# Tracing substitutions in a minibinder against TATA-box-binding protein

The target was the TATA-box-binding protein of a Euryarchaeota archaeon, possibly just one domain of it.

Target sequence: MSDEGLKSENGEMLAEFSLGKAVLLELANERFNDINLDNNINALRIDAKRHECRIILFSNGKGIVLGQKSRKVIELAVSYWKNLLEKEGTLA

Starting design: KEEIKEKIKEEIKEAYEILKKYPYEVDEKNGEVYFKLSKEDAKKVESKLIYPYSFYDQNADEDESESILDFLVEFAVSEEGDEKLEEFIEKYF

The two are predicted to dock like this:
Amino acid sequence: MSDEGLKSENGEMLAEFSLGKAVLLELANERFNDINLDNNINALRIDAKRHECRIILFSNGKGIVLGQKSRKVIELAVSYWKNLLEKEGTLA
Amino acid sequence: KEEIKEKIKEEIKEAYEILKKYPYEVDEKNGEVYFKLSKEDAKKVESKLIYPYSFYDQNADEDESESILDFLVEFAVSEEGDEKLEEFIEKYF
Repeated sequence: MSDEGLKSENGEMLAEFSLGKAVLLELANERFNDINLDNNINALRIDAKRHECRIILFSNGKGIVLGQKSRKVIELAVSYWKNLLEKEGTLA
Repeated sequence: KEEIKEKIKEEIKEAYEILKKYPYEVDEKNGEVYFKLSKEDAKKVESKLIYPYSFYDQNADEDESESILDFLVEFAVSEEGDEKLEEFIEKYF
């Protein structure tokens, strides 16, 4: 009989964050190979390989982080991408 | 058309119920919310929110890009979340 009562604690976090600035989606899509514009949801899908997670980022600056188990690493990933997006002039 | 709206309505409710079942942490300083989900449920939530809110809200500005997930997170961490969700659905669907 399978042990349905045992659940892996190897879950992952879903985190919601805000950059506090708007995002120029088409420009960001052009500037970064790890960024793809998903026209179905009008958002950027960022492959955050450095921090082993995925980020979905909307034009109002709100976003979601998926695929990471560590809150601290998520905070670092958001800070890292905010800085990159600012440097390339893709935040308004 | 009407069938798509009903599908989205059901997916919104399902995603909300998933979020509501999991523990969460709020970072009040940065306005961030963290949910600790199973990998399976995290994928389910992501997959159920593939439609932009403005696509089906006749009053939405076409230029807006925002996620219904923002609203669902707000509702899921609110003591009045069930009521807020029902009001949201009645208003927009």

The 93-residue binder laid its second strand alongside a target strand, with V33, F35 and L37 making backbone hydrogen bonds to the target's E16, L14 and E12. Its second and third helices rested on the target's sheet, while its E25 and D27 formed salt bridges with the target's R71. All structures here, and every gain, loss or tie, were computed rather than measured.

## 1. Positions 32, 35 and 46

The first candidate combined E to Q at position 32, F to H at 35 and E to K at 46, and it ranked lower than the start. No reliable pose emerged. The binder's F35 had packed against the target's L14, and its E46 had paired with the target's R45 and R54, which might repel a lysine.

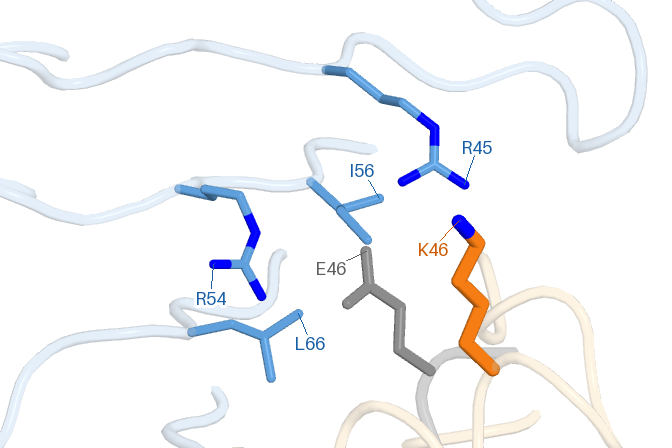
E to K at position 46, overlaid on the earlier pose near target R45, R54, I56 and L66, with the old side chain gray, the new orange and target residues blue. Throughout, dashed lines are the polar contacts of just the one model drawn; the text goes by what most predictions agree on, which may be fewer bonds.

## 2. Positions 32 and 42

With E to K at position 32 and A to K at 42, predicted binding was reduced. The original residues had rested against the target's F17 and E12, respectively. Lysines might seem suited to the nearby target glutamates, but the placement was too uncertain to interpret.

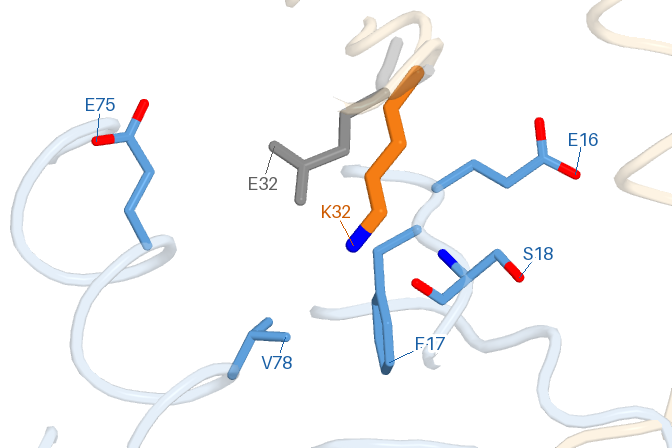
E to K at position 32, overlaid on the earlier pose near target F17 and E75.

## 3. Positions 33, 42 and 66

V to A at position 33, A to V at 42 and E to M at 66 were together predicted to bind worse, again without a dependable pose. Alanine favors strands less than valine, so it may have loosened the pairing with the target's E16.

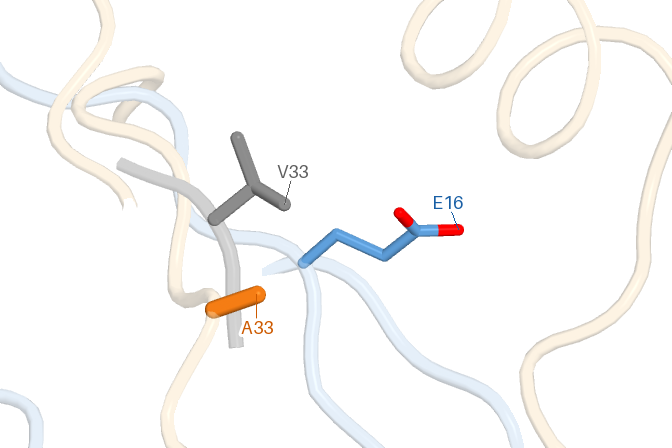
V to A at position 33, overlaid on the earlier pose beside target E16.

## 4. Positions 34, 65 and 67

After Y to L at position 34, S to T at 65 and S to E at 67, computed binding went down. The binder's Y34 had packed against the target's A15, R71 and I74, and its S67 against F58. Losing the ring may have mattered, but no trustworthy pose was available.

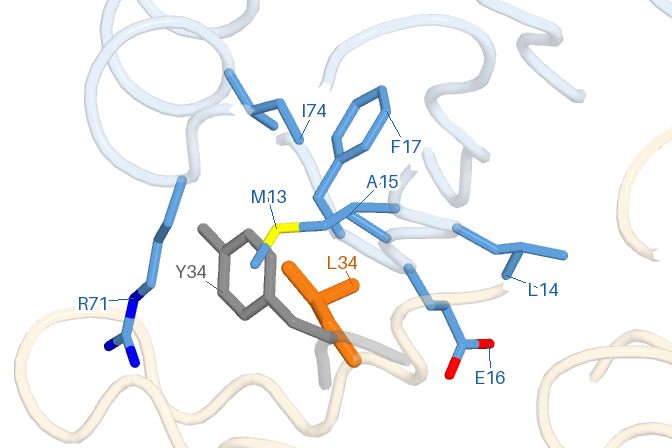
Y to L at position 34, overlaid on the earlier pose near target A15, R71 and I74.

## 5. Position 66

E to K at position 66 was predicted to bind better and became the current lead. Both side chains only grazed the target, near its N60. Packing against the target's F58 passed from the binder's S67 to its Y53, suggesting an indirect benefit.

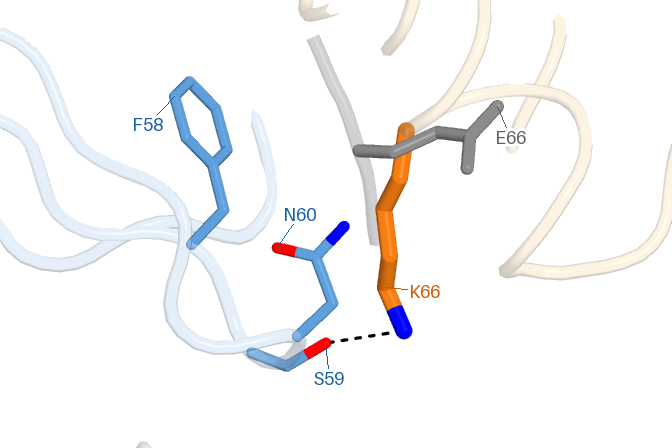
E to K at position 66, near target F58, S59 and N60.

## 6. Positions 37 and 69

Pairing L to F at position 37 with L to A at 69 sharply reduced predicted binding and left the pose unresolved. The binder's L37 had bonded to the backbone of the target's E12 and packed against L14, where a ring might crowd. Its L69 had hardly reached the target, though alanine could have weakened the binder's own core.

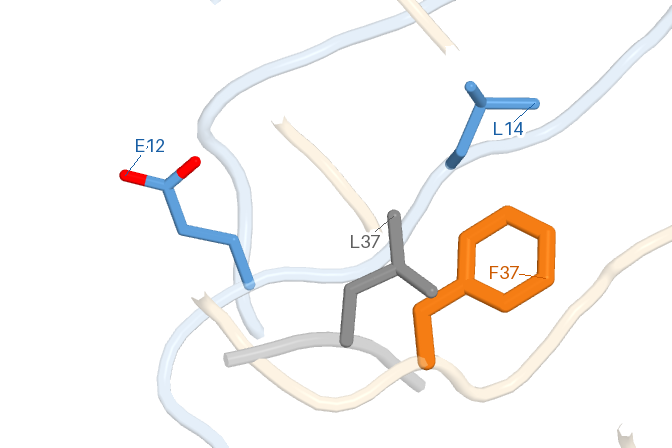
L to F at position 37, beside target E12 and L14.

## 7. Positions 32 and 70

E to M at position 32 with D to R at 70 ranked far higher, and both were kept. Methionine still packed against the target's F17, while arginine only brushed its E16. The pair removed acids from beside the target's E75 and E16, plausibly easing repulsion. The binder's Y34, Y51 and Y53 also gained packing against the target's M13, I41 and E16, respectively.

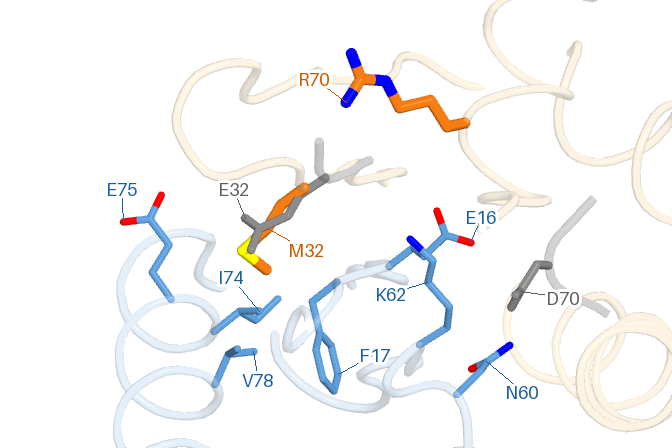
E to M at position 32 and D to R at 70, near target E16, F17, K62 and E75.

## 8. Positions 31, 34 and 46

The next candidate, G to D at position 31, Y to F at 34 and E to V at 46, improved predicted binding and became the current lead. The binder's D31 extended the backbone pairing to the target's S18. Its F34 kept the ring's packing, which now included the target's E75 in place of a hydrogen bond. Its V46 gave up a salt bridge with the target's R54 and packed against L14, I64 and L66, a nonpolar patch suited to valine. No substitution could be credited alone.

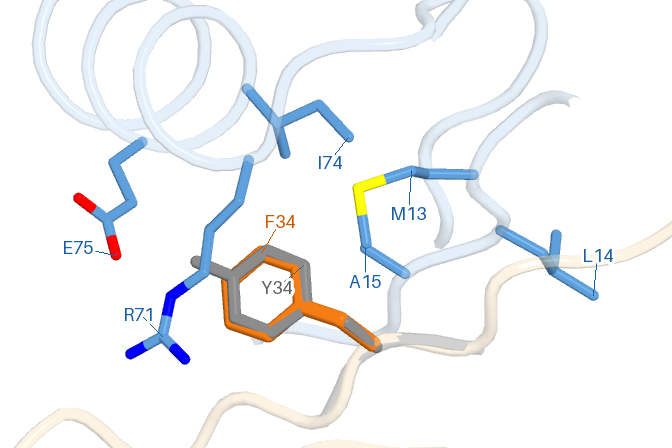
Y to F at position 34, among target M13, A15, R71, I74 and E75.

## 9. Positions 27, 39 and 54

D to W at position 27, K to N at 39 and S to M at 54 were predicted to destabilize the complex severely. The binder's salt bridges from positions 25 and 27 to the target's R71 disappeared, as did hydrogen bonds from 39 and 54 to the target's backbone at N10 and I41. New contacts with the target's E75 and V78 apparently could not compensate.

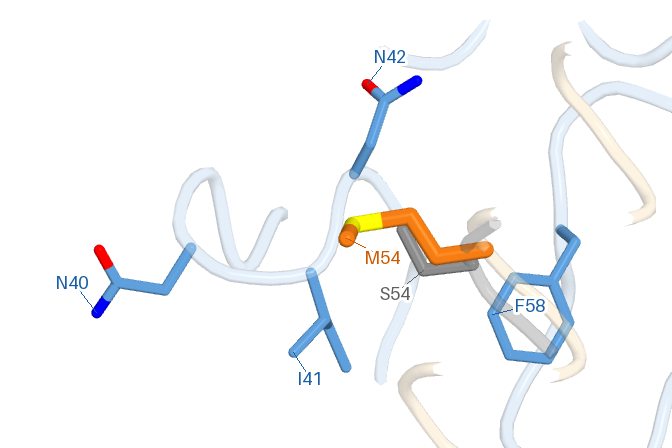
S to M at position 54, near target N40, I41, N42 and F58.

## 10. Position 66

Computed binding went down with K to A at position 66. The lysine had only skimmed the target's E16 and K62, but the binder's neighboring S67 lost its packing against E16. The positive charge may have helped hold this loop near that glutamate.

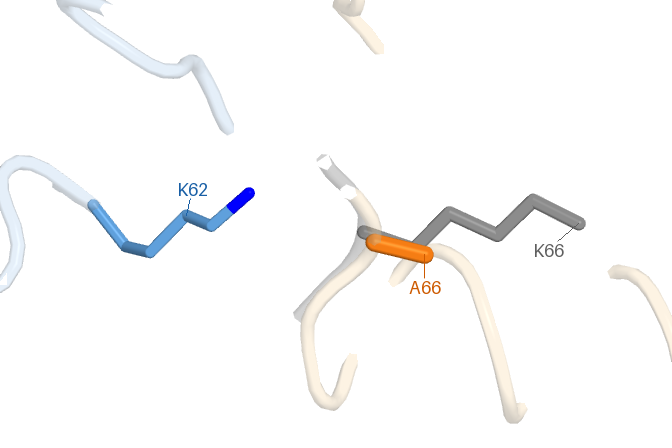
K to A at position 66, near target K62.

## 11. Position 54

S to G at position 54 ranked far lower. Serine had packed against the target's I41 and hydrogen-bonded to its backbone; glycine did neither and may also have loosened the helix. Methionine had lost the same bond, suggesting that the hydroxyl served as an anchor.

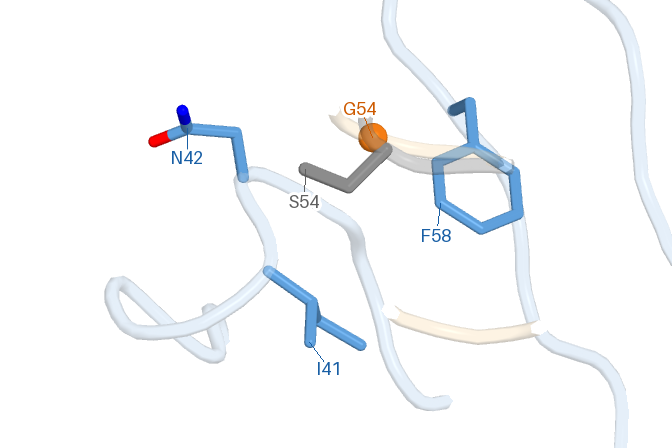
S to G at position 54, near target I41, N42 and F58.

## 12. Positions 36, 57 and 65

Predicted binding was essentially unchanged by K to A at position 36, D to N at 57 and S to A at 65, so none was kept. The binder's N57 retained contact with the target's F58 and N60 but released S59. Position 36 lost its packing against the target's K7, while 65 remained peripheral.

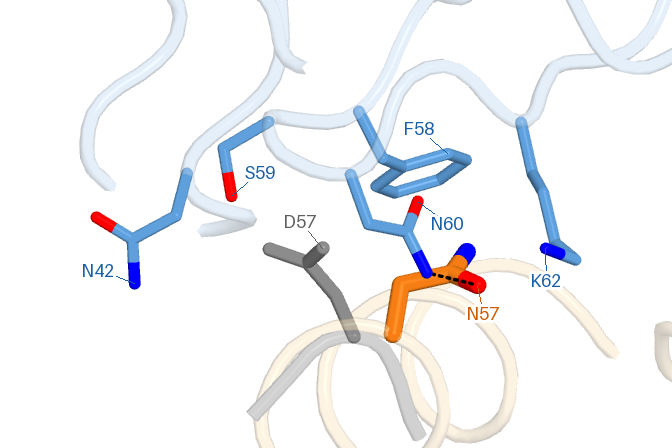
D to N at position 57, near target F58, S59 and N60.

## 13. Positions 43 and 73

K to D at position 43 and V to A at 73 were predicted to stabilize the complex, giving a new current lead. The contacts did not explain this: neither position had steadily touched the target, and the binder's D43 now lay near the like-charged target E12.

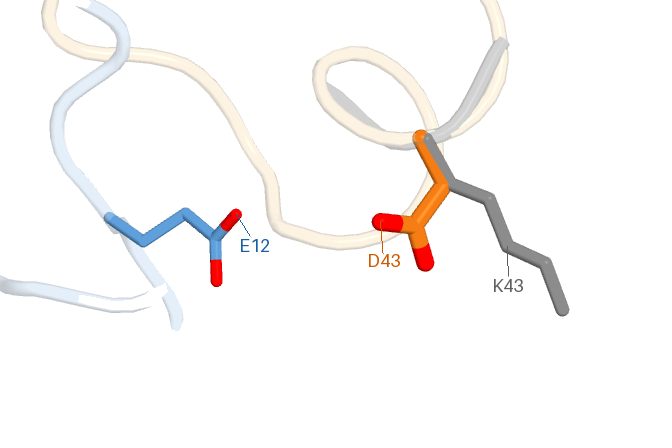
K to D at position 43, near target E12.

## 14. Positions 42 and 57

A to V at position 42 with D to N at 57 ranked about level with the current lead and was not adopted. Valine kept the contact with the target's E12 and also reached its L66, while asparagine again released the target's S59.

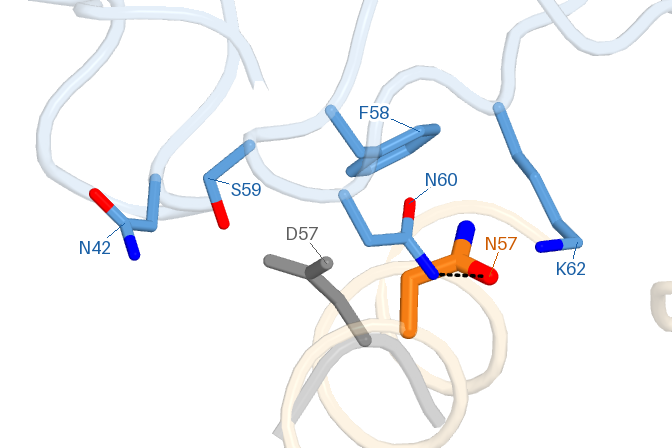
D to N at position 57, beside target F58, S59 and N60.

## 15. Positions 31 and 45

Computed binding fell steeply with D to M at position 31 and V to W at 45. Methionine preserved the backbone bond to the target's S18, and tryptophan still met its L14. However, the binder's V46 lost the target's L14 and its D57 lost F58, suggesting that the bulky ring displaced the helix.

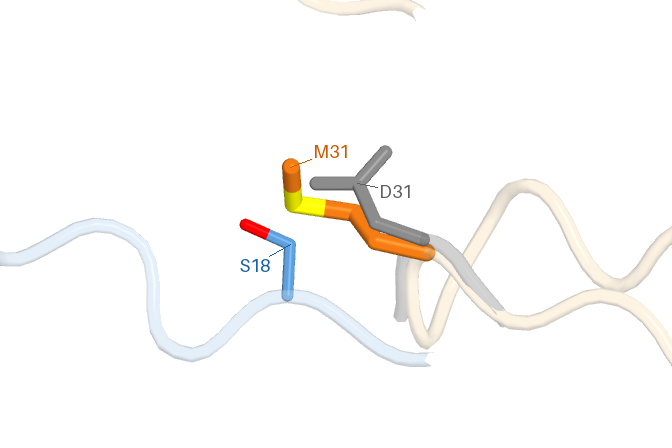
D to M at position 31, beside target S18.

## 16. Positions 42, 57 and 69

A to V at position 42, D to N at 57 and L to V at 69 were predicted to bind far worse. The first two had been neutral together in candidate 14, implicating position 69. Leucine there had packed against the target's L14 and E16 and bonded to E16 through its backbone. The shorter valine kept only the E16 packing.

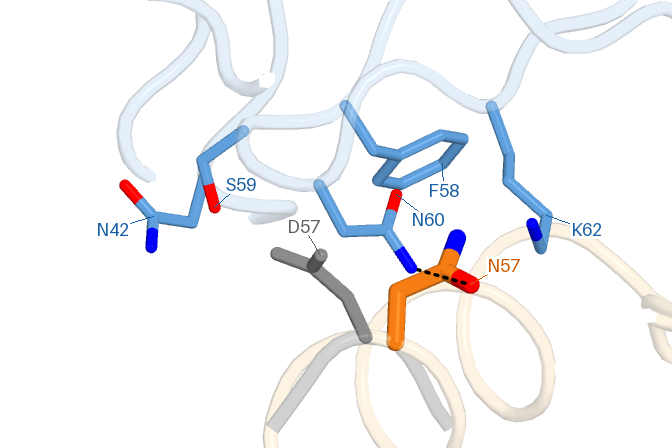
D to N at position 57, with target N42, F58, S59, N60 and K62.

## 17. Position 12

I to L at position 12 ranked lower. Neither side chain made steady contact with the target, yet the binder's S67 lost its hold on the target's E16. A shift within the binder's fold was possible, but the cause remained unclear.

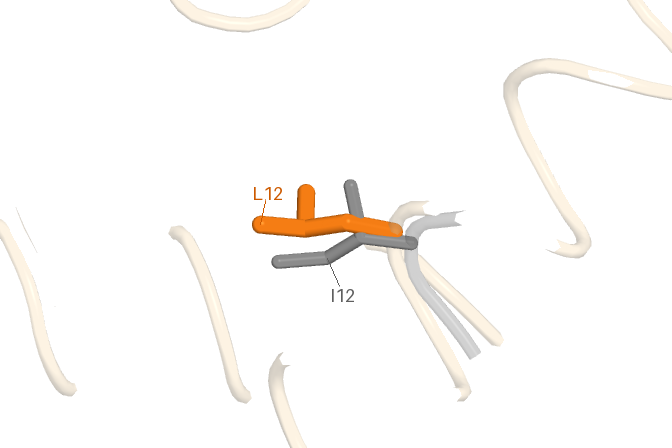
I to L at position 12, with no target residue close enough to draw.

## The final design and the target's preferences

Candidate 13 was the best overall, ranking far above the start with a confidently predicted interface. It carried D31, M32, F34, D43, V46, K66, R70 and A73.

Final design: KEEIKEKIKEEIKEAYEILKKYPYEVDEKNDMVFFKLSKEDADKVVSKLIYPYSFYDQNADEDESKSILRFLAEFAVSEEGDEKLEEFIEKYF

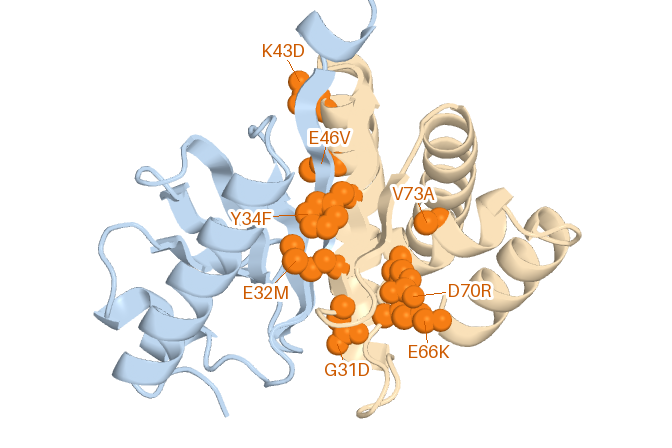
The final complex, with the target pale blue, the binder pale orange and side chains that differ from the start as orange spheres.

The predictions favored a binder strand, at positions 31 to 37, paired with the target's backbone from S18 to E12. Leading designs placed methionine at 32 against the target's F17 and an aromatic ring at 34 against its A15, R71 and I74. They covered the target's L14 with aliphatic side chains at 37, 45, 46 and 69, where leucine outranked valine at 69. Polar anchors completed the interface: acids at 25 and 27 for the target's R71, serine at 54 for its I41 backbone, and aspartate or asparagine at 57 for its N60. Lysine was preferred at 66.

The predictions argued against losing the hydroxyl at 54 or shortening 69. More tentatively, since the evidence came from combined substitutions, they disfavored acids at 32 and 70, lysine at 46, and large rings at 37 and 45.